The site on this cupin from Betaproteobacteria poses a mixed chemical problem. Its strands and loops set greasy side chains beside charged ones and leave backbone groups exposed, so a binder must cover nonpolar surface without stranding polar atoms.

Target sequence: MTTQGFVASHAKDARFERGLRSFFEYRDLGIHEATQGRVAAHVIRAAGGAAFLSQPHLHRTAFQLVYVLKGWIEFEYEGQGVVRLEAGSCVYQPPGIRHQELGHSDNVELFEVVLPGDFKTEEVSSVNP

Starting nanobody: QVQLQESGGGLVQAGGSLRLSCKASGILLSDYLTTWYRQAPGKERELVALIFTDGTTNTVDSVKGRFTISRDNVQNTVYLEMNNLKPEDTAVYYCNAKAPGVPDSYWGQGTQVTVSS

Modelled complex:
Amino acid sequence: MTTQGFVASHAKDARFERGLRSFFEYRDLGIHEATQGRVAAHVIRAAGGAAFLSQPHLHRTAFQLVYVLKGWIEFEYEGQGVVRLEAGSCVYQPPGIRHQELGHSDNVELFEVVLPGDFKTEEVSSVNP
Amino acid sequence: QVQLQESGGGLVQAGGSLRLSCKASGILLSDYLTTWYRQAPGKERELVALIFTDGTTNTVDSVKGRFTISRDNVQNTVYLEMNNLKPEDTAVYYCNAKAPGVPDSYWGQGTQVTVSS
Repeated sequence: MTTQGFVASHAKDARFERGLRSFFEYRDLGIHEATQGRVAAHVIRAAGGAAFLSQPHLHRTAFQLVYVLKGWIEFEYEGQGVVRLEAGSCVYQPPGIRHQELGHSDNVELFEVVLPGDFKTEEVSSVNP
Repeated sequence: QVQLQESGGGLVQAGGSLRLSCKASGILLSDYLTTWYRQAPGKERELVALIFTDGTTNTVDSVKGRFTISRDNVQNTVYLEMNNLKPEDTAVYYCNAKAPGVPDSYWGQGTQVTVSS
């Protein structure tokens, strides 16, 4: 039986690190370690500097939720068209749904929860095959 | 009935400039996400630049600093200003208009851009 750890992460102690895309920074919330990799959670924000359109992709997840804390972000999703998410918006991204980020505000901040905490991302040629 | 009409393509030498236009009828482009796609021979269609309903724009990295998208709401037209053109920019360029929350969209017929060395 694996015991889950307790963790509290406070904004005053936050550290943001650049992710794979240079225009976003990620604040680890300690969930991955506390759950022994079963869950990951981050606050994600715009890193400043010039942004550009990324390729369409999908995630090999069992669960992925994104909640917008500040600003806005807009995606095109397979079968759903263009979806603009603003502060207070929440999206559930089903396993393997193709999507492409179309843009975001300079002040965007997101909260993300994903299971498993380690998952694969695959670039695809288009949002709608 | 909705129509998107691209124009402004042609043959240009490397380092040259072109301005593409996408004029709409039957819709107001200010209510739509308007995008430019391109498709080179033997390749899949790729998004190049977009302009949101609020006028915010985005472009792919390979054309950043060289291409600029803009909208004239009076003329109901979206432009793609293409500068410092390279042979790899050779493609058919398509205008597309997407309504929020709707998977379907409107397409123009395309305009050919050919960049010679």

All structures and binding effects here are computed, not measured. Numbering runs sequentially along each chain rather than by an antibody scheme. Mutations are always in the binder, and each candidate is built on and compared with the working design, the best so far.

Q: The first candidate carries P103A in CDR3, where the proline rests against target Q80. Which is predicted to bind more tightly, this candidate or the working design?

A: The working design. The alanine variant finds no reliable binding position, perhaps because this version of the loop needs proline's stiffness.

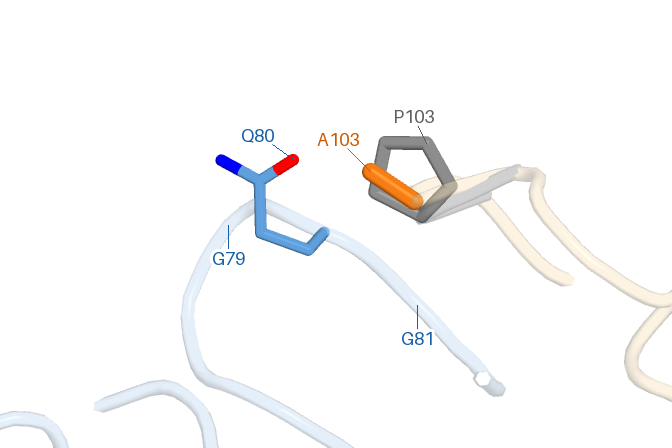
P103A near target G79, Q80 and G81, with the old side chain gray, the new one orange and target residues blue. The close-ups each come from a single predicted structure, whose polar contacts are dashed; a bond that most other predictions lack is treated as absent in the text.

Q: L50I and F52V alter CDR2. The leucine touches target L53 and L102, and the phenylalanine touches target E74, L102 and G103. A colleague expects weaker binding. Does the prediction agree?

A: Yes, by a wide margin, and the candidate cannot be placed with confidence. Two β-branched side chains may fit this patch poorly, though their effects cannot be separated.

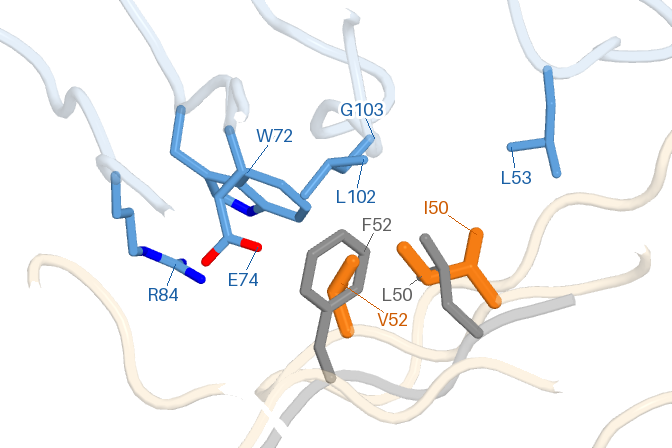
L50I and F52V beside target L53, W72, E74 and L102.

Q: L33Y changes a CDR1 contact with target V82, and P103L changes the contact with target Q80. Is predicted binding gained or reduced?

A: Greatly reduced, with no dependable complex. Either larger side chain could crowd the interface.

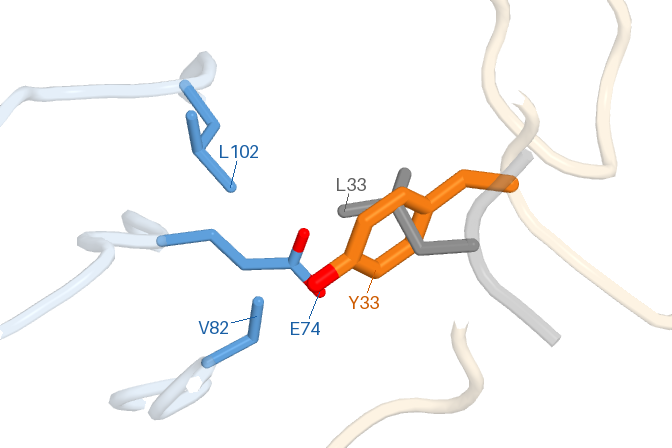
L33Y near target E74, V82 and L102.

Q: G101P replaces a CDR3 glycine whose backbone hydrogen-bonds to that of target V82. Does the candidate or the working design have the higher predicted affinity?

A: The working design, by far, and the candidate's placement is uncertain. Proline lacks an amide hydrogen and restricts the backbone, which probably disrupts the pairing.

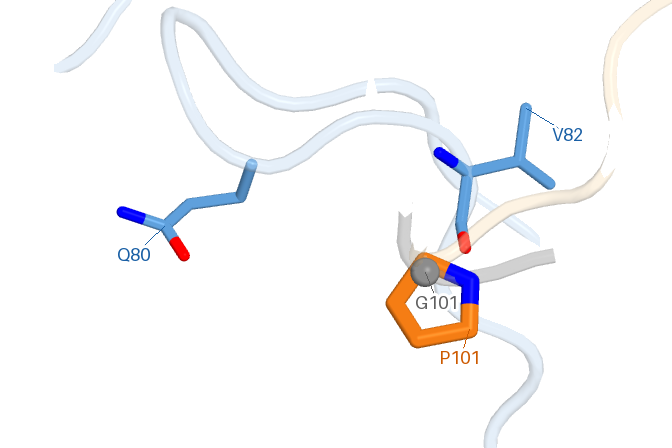
G101P overlaid on the earlier pose, with target Q80 and V82.

Q: Binder K98 in CDR3 lies against target E76 and V82. Is it true that K98E is predicted to bind more poorly?

A: Yes, much more poorly, and no convincing pose emerges. A carboxylate here would probably repel target E76.

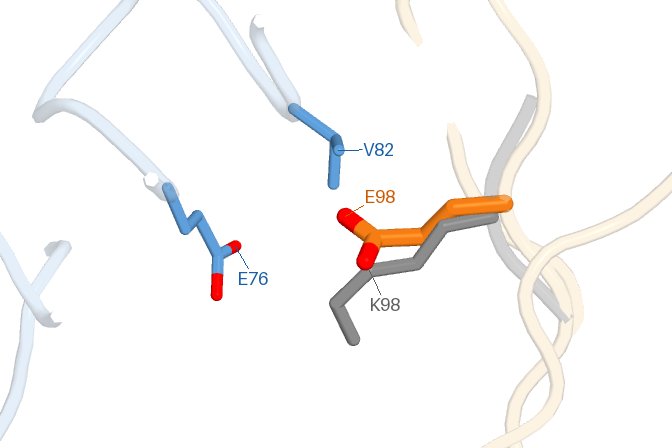
K98E overlaid on the earlier pose, with target E76 and V82.

Q: L50V shortens the side chain touching target L53 and L102, while P103Q replaces the proline against target Q80. Does computed binding rise or fall?

A: It falls sharply, leaving no trustworthy pose. Losing the proline has already hurt this design once, so valine need not be the cause.

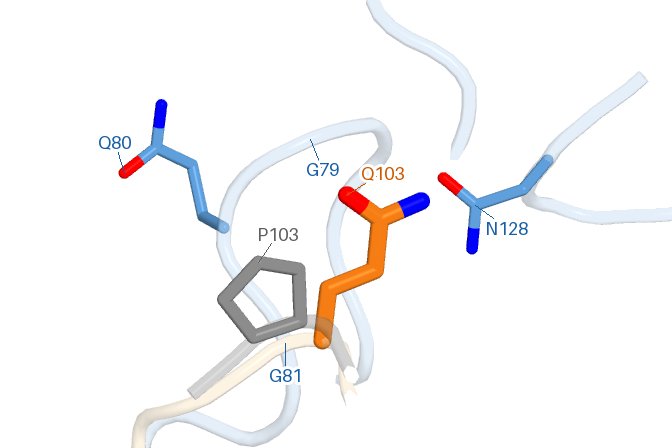
P103Q near target G79, Q80, G81 and N128.

Q: G101L adds a side chain where the binder's backbone pairs with target V82. Which is favored in the prediction, leucine or glycine?

A: Glycine, strongly. The candidate has no settled position, and a bulky nonpolar group may be hard to accommodate in this turn.

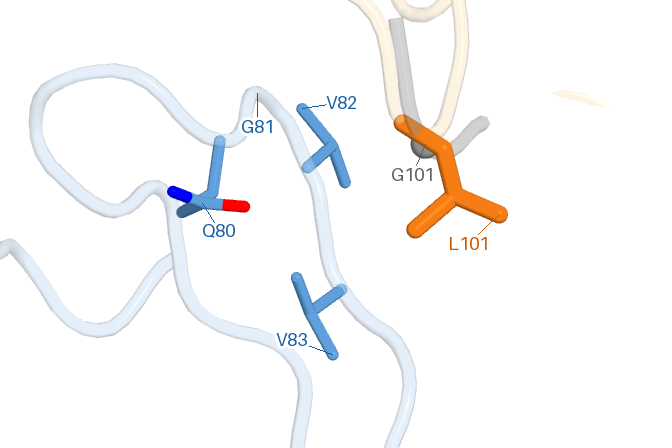
G101L beside target Q80, G81, V82 and V83.

Q: Binder N58 in CDR2 touches target L53 and hydrogen-bonds to the backbone of target L102. My colleague suspects that N58V weakens binding. Is that the computed result?

A: Yes, and the loss is large, with no reliable pose. Valine's side chain cannot make that hydrogen bond, which is the likely cost.

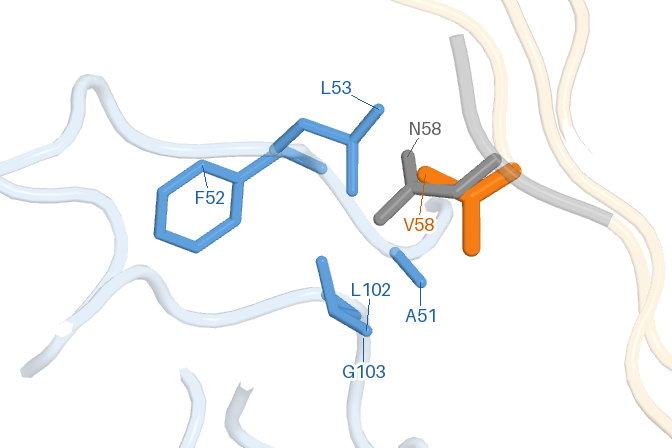
N58V among target F52, L53, L102 and G103.

Q: G101N comes with V102E. The glycine pairs with target V82, and the valine only grazes target Q80, G81 and V82. Is predicted binding gained or reduced?

A: Neither, so the working design stays. Binder N101 keeps the backbone pairing and adds a hydrogen bond to the backbone of target R84, while E102 remains peripheral. Binder D54 gains a hydrogen bond to target W72, but binder E44 loses one to target S125, and binder P103 leaves target Q80. These shifts may cancel, and glycine is evidently not the only option at 101.

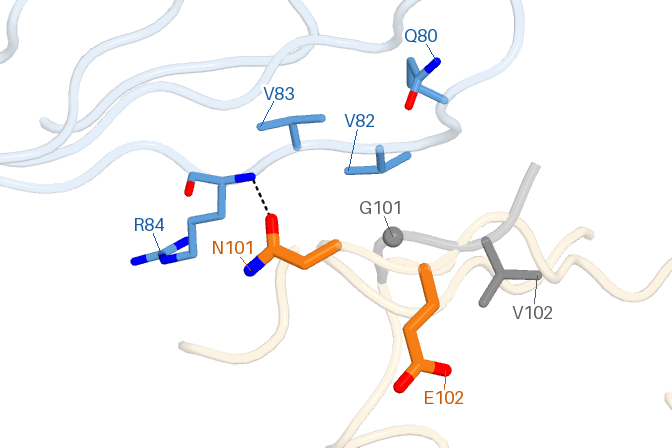
G101N and V102E along target Q80, V82, V83 and R84.

Q: D54L changes a CDR2 residue with no steady contact, and K98R changes the lysine against target E76 and V82. Is the candidate or the working design expected to hold on more tightly?

A: The working design, by a long way, with the candidate's pose unresolved. Arginine keeps the charge but may be the wrong shape, and losing the aspartate could also matter.

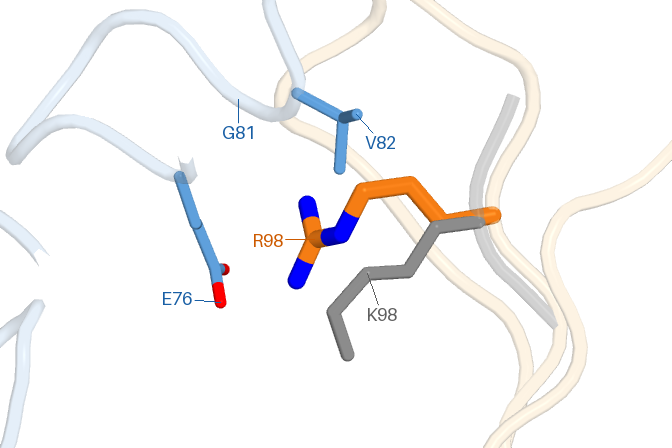
K98R overlaid on the earlier pose, with target E76, G81 and V82.

Q: K98R, at the same contact with target E76 and V82, now joins P100I, at a CDR3 proline that just brushes target V82. Would a colleague be right to expect weaker predicted binding?

A: Yes, far weaker, again without a credible pose. Arginine is common to both losses, which makes it a suspect, although it is never tested alone.

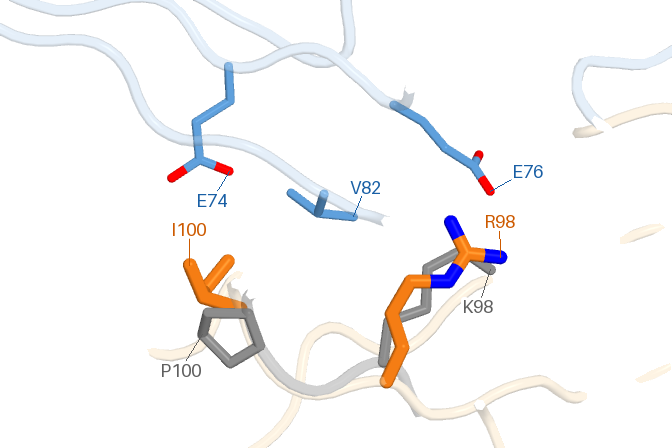
K98R and P100I near target E74, E76 and V82.

Q: P100L alone replaces that proline at the edge of target V82. Does modelled binding go up or down?

A: Up, and this becomes the working design. Binder L100 now sits firmly against target V82, probably covering nonpolar surface that proline scarcely reaches. Binder N58 also picks up target F52, and binder P103 picks up target G79.

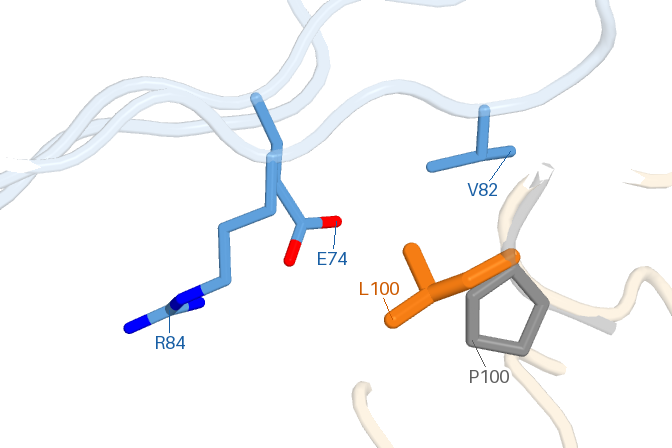
P100L beside target E74, V82 and R84.

Q: L50V is paired with F52L. The leucine touches target L53 and L102, and the phenylalanine now touches target W72, E74, L102 and G103. Which is predicted to bind more tightly, the candidate or the working design?

A: The candidate, and both mutations are kept. Binder V50 retains only target L53, and binder L52 retains target W72 and E74. However, binder D54 gains a salt bridge with target R84, and binder T56 meets target W72. Smaller side chains may let CDR2 settle closer, though neither mutation can claim the credit alone.

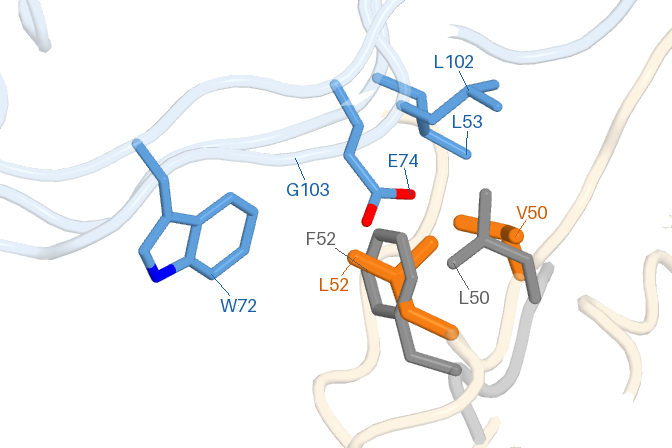
L50V and F52L near target L53, W72, E74 and L102.

Q: L100Y replaces the leucine lying on target V82. A colleague thinks this lowers affinity. Does the prediction bear that out?

A: No, predicted binding is stronger, and the tyrosine is carried forward. It covers target V82 and E74 and hydrogen-bonds to E74, so a ring with a polar tip seems to suit this mixed surface. Binder A99 and V102 gain backbone hydrogen bonds to target V82 and Q80 respectively, while binder P103 loses touch with Q80.

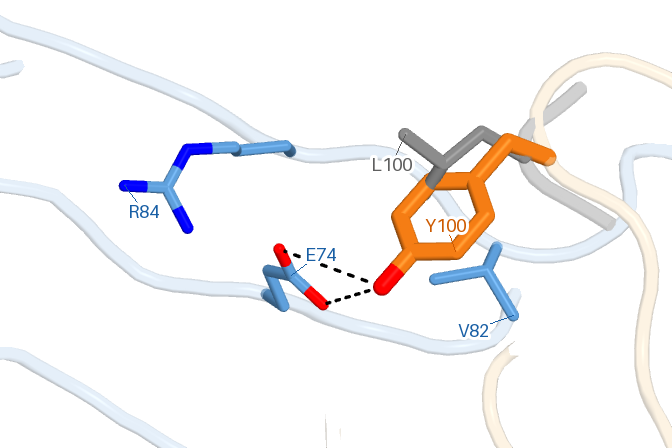
L100Y beside target E74, V82 and R84.

Q: L52I alters the contact with target W72 and E74, and Y100S alters the one with target E74 and V82. Is predicted binding gained or reduced?

A: Heavily reduced, with no secure pose. Serine probably cannot span what the ring covers, and β-branching at binder position 52 may add to the loss.

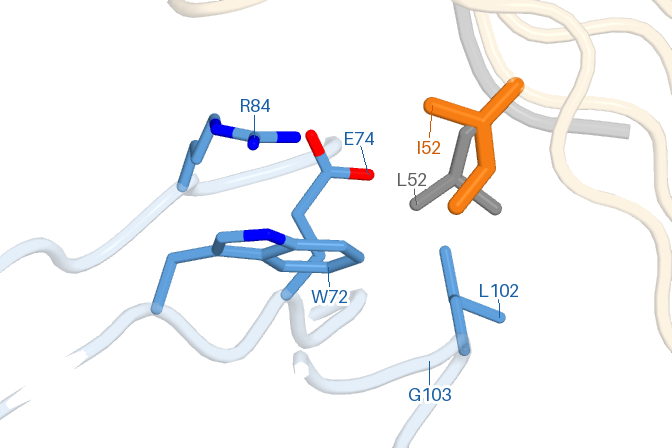
L52I near target W72, E74, R84 and L102.

Q: T56L changes a CDR2 contact with target W72, and P103A changes the proline now resting on target G79. Which binds better in the prediction, the candidate or the working design?

A: They look equivalent, so neither mutation is adopted. Both new residues keep those partners, and binder Y100 reaches target R84. That gain may be offset by losing two bonds, the salt bridge from binder D54 to R84 and the backbone bond from binder V102 to target Q80.

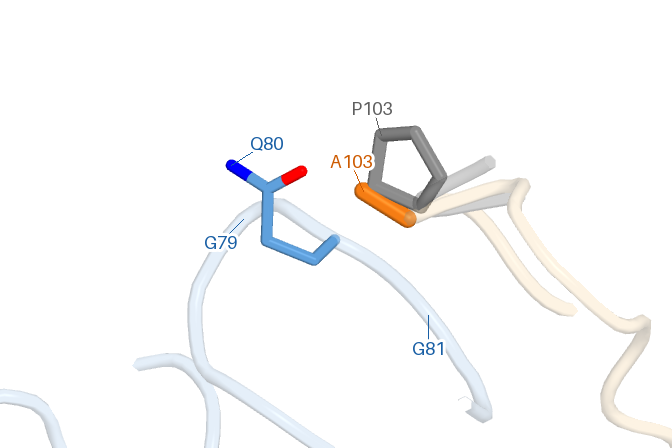
P103A near target G79, Q80 and G81.

Q: L33I changes the leucine now touching target V82 and L102, and P103A again replaces the proline on target G79. Is it true that this pair is predicted to bind more poorly?

A: No, it is predicted to bind more strongly and becomes the working design. Binder I33 keeps only target V82, and binder A103 keeps target G79, so the contacts do not explain the gain. Alanine at 103, harmful at the start, may be acceptable now that CDR3 has other anchors.

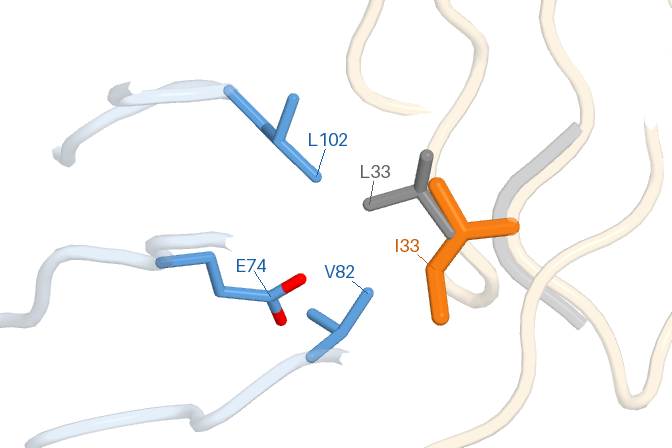
L33I near target E74, V82 and L102.

That candidate is the best overall, carrying L33I, L50V, F52L, P100Y and P103A. Its modelled interface is confident, and it is predicted to bind far better than the starting nanobody.

Final sequence: QVQLQESGGGLVQAGGSLRLSCKASGILLSDYITTWYRQAPGKERELVAVILTDGTTNTVDSVKGRFTISRDNVQNTVYLEMNNLKPEDTAVYYCNAKAYGVADSYWGQGTQVTVSS

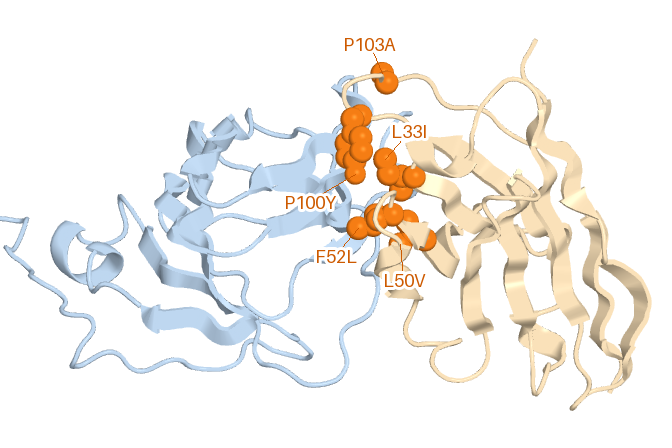
The final complex, with the target pale blue, the binder pale orange and the changed side chains as orange spheres.

The predictions favor a binder that grips the strand around target V82. Binder A99 and G101 pair with its backbone, I33 supplies aliphatic cover, and Y100 lays a ring across V82 while hydrogen-bonding to target E74. Lysine is preferred at binder position 98, where it forms a salt bridge with target E76.

In CDR2, the predictions favor modest nonpolar side chains in combination, with V50 on target L53 and L52 on target W72. Around them, binder N58 bonds to the backbone of target L102, T59 pairs with that of target L53, and D54 meets the charge of target R84. Framework D61 adds a salt bridge to target R21.

The clearest things to avoid in the binder are glutamate at 98, valine at 58, and proline or leucine at 101. Arginine at 98, β-branched residues at 52, serine at 100 and larger residues at 103 also look unfavorable, but each appears only alongside another mutation.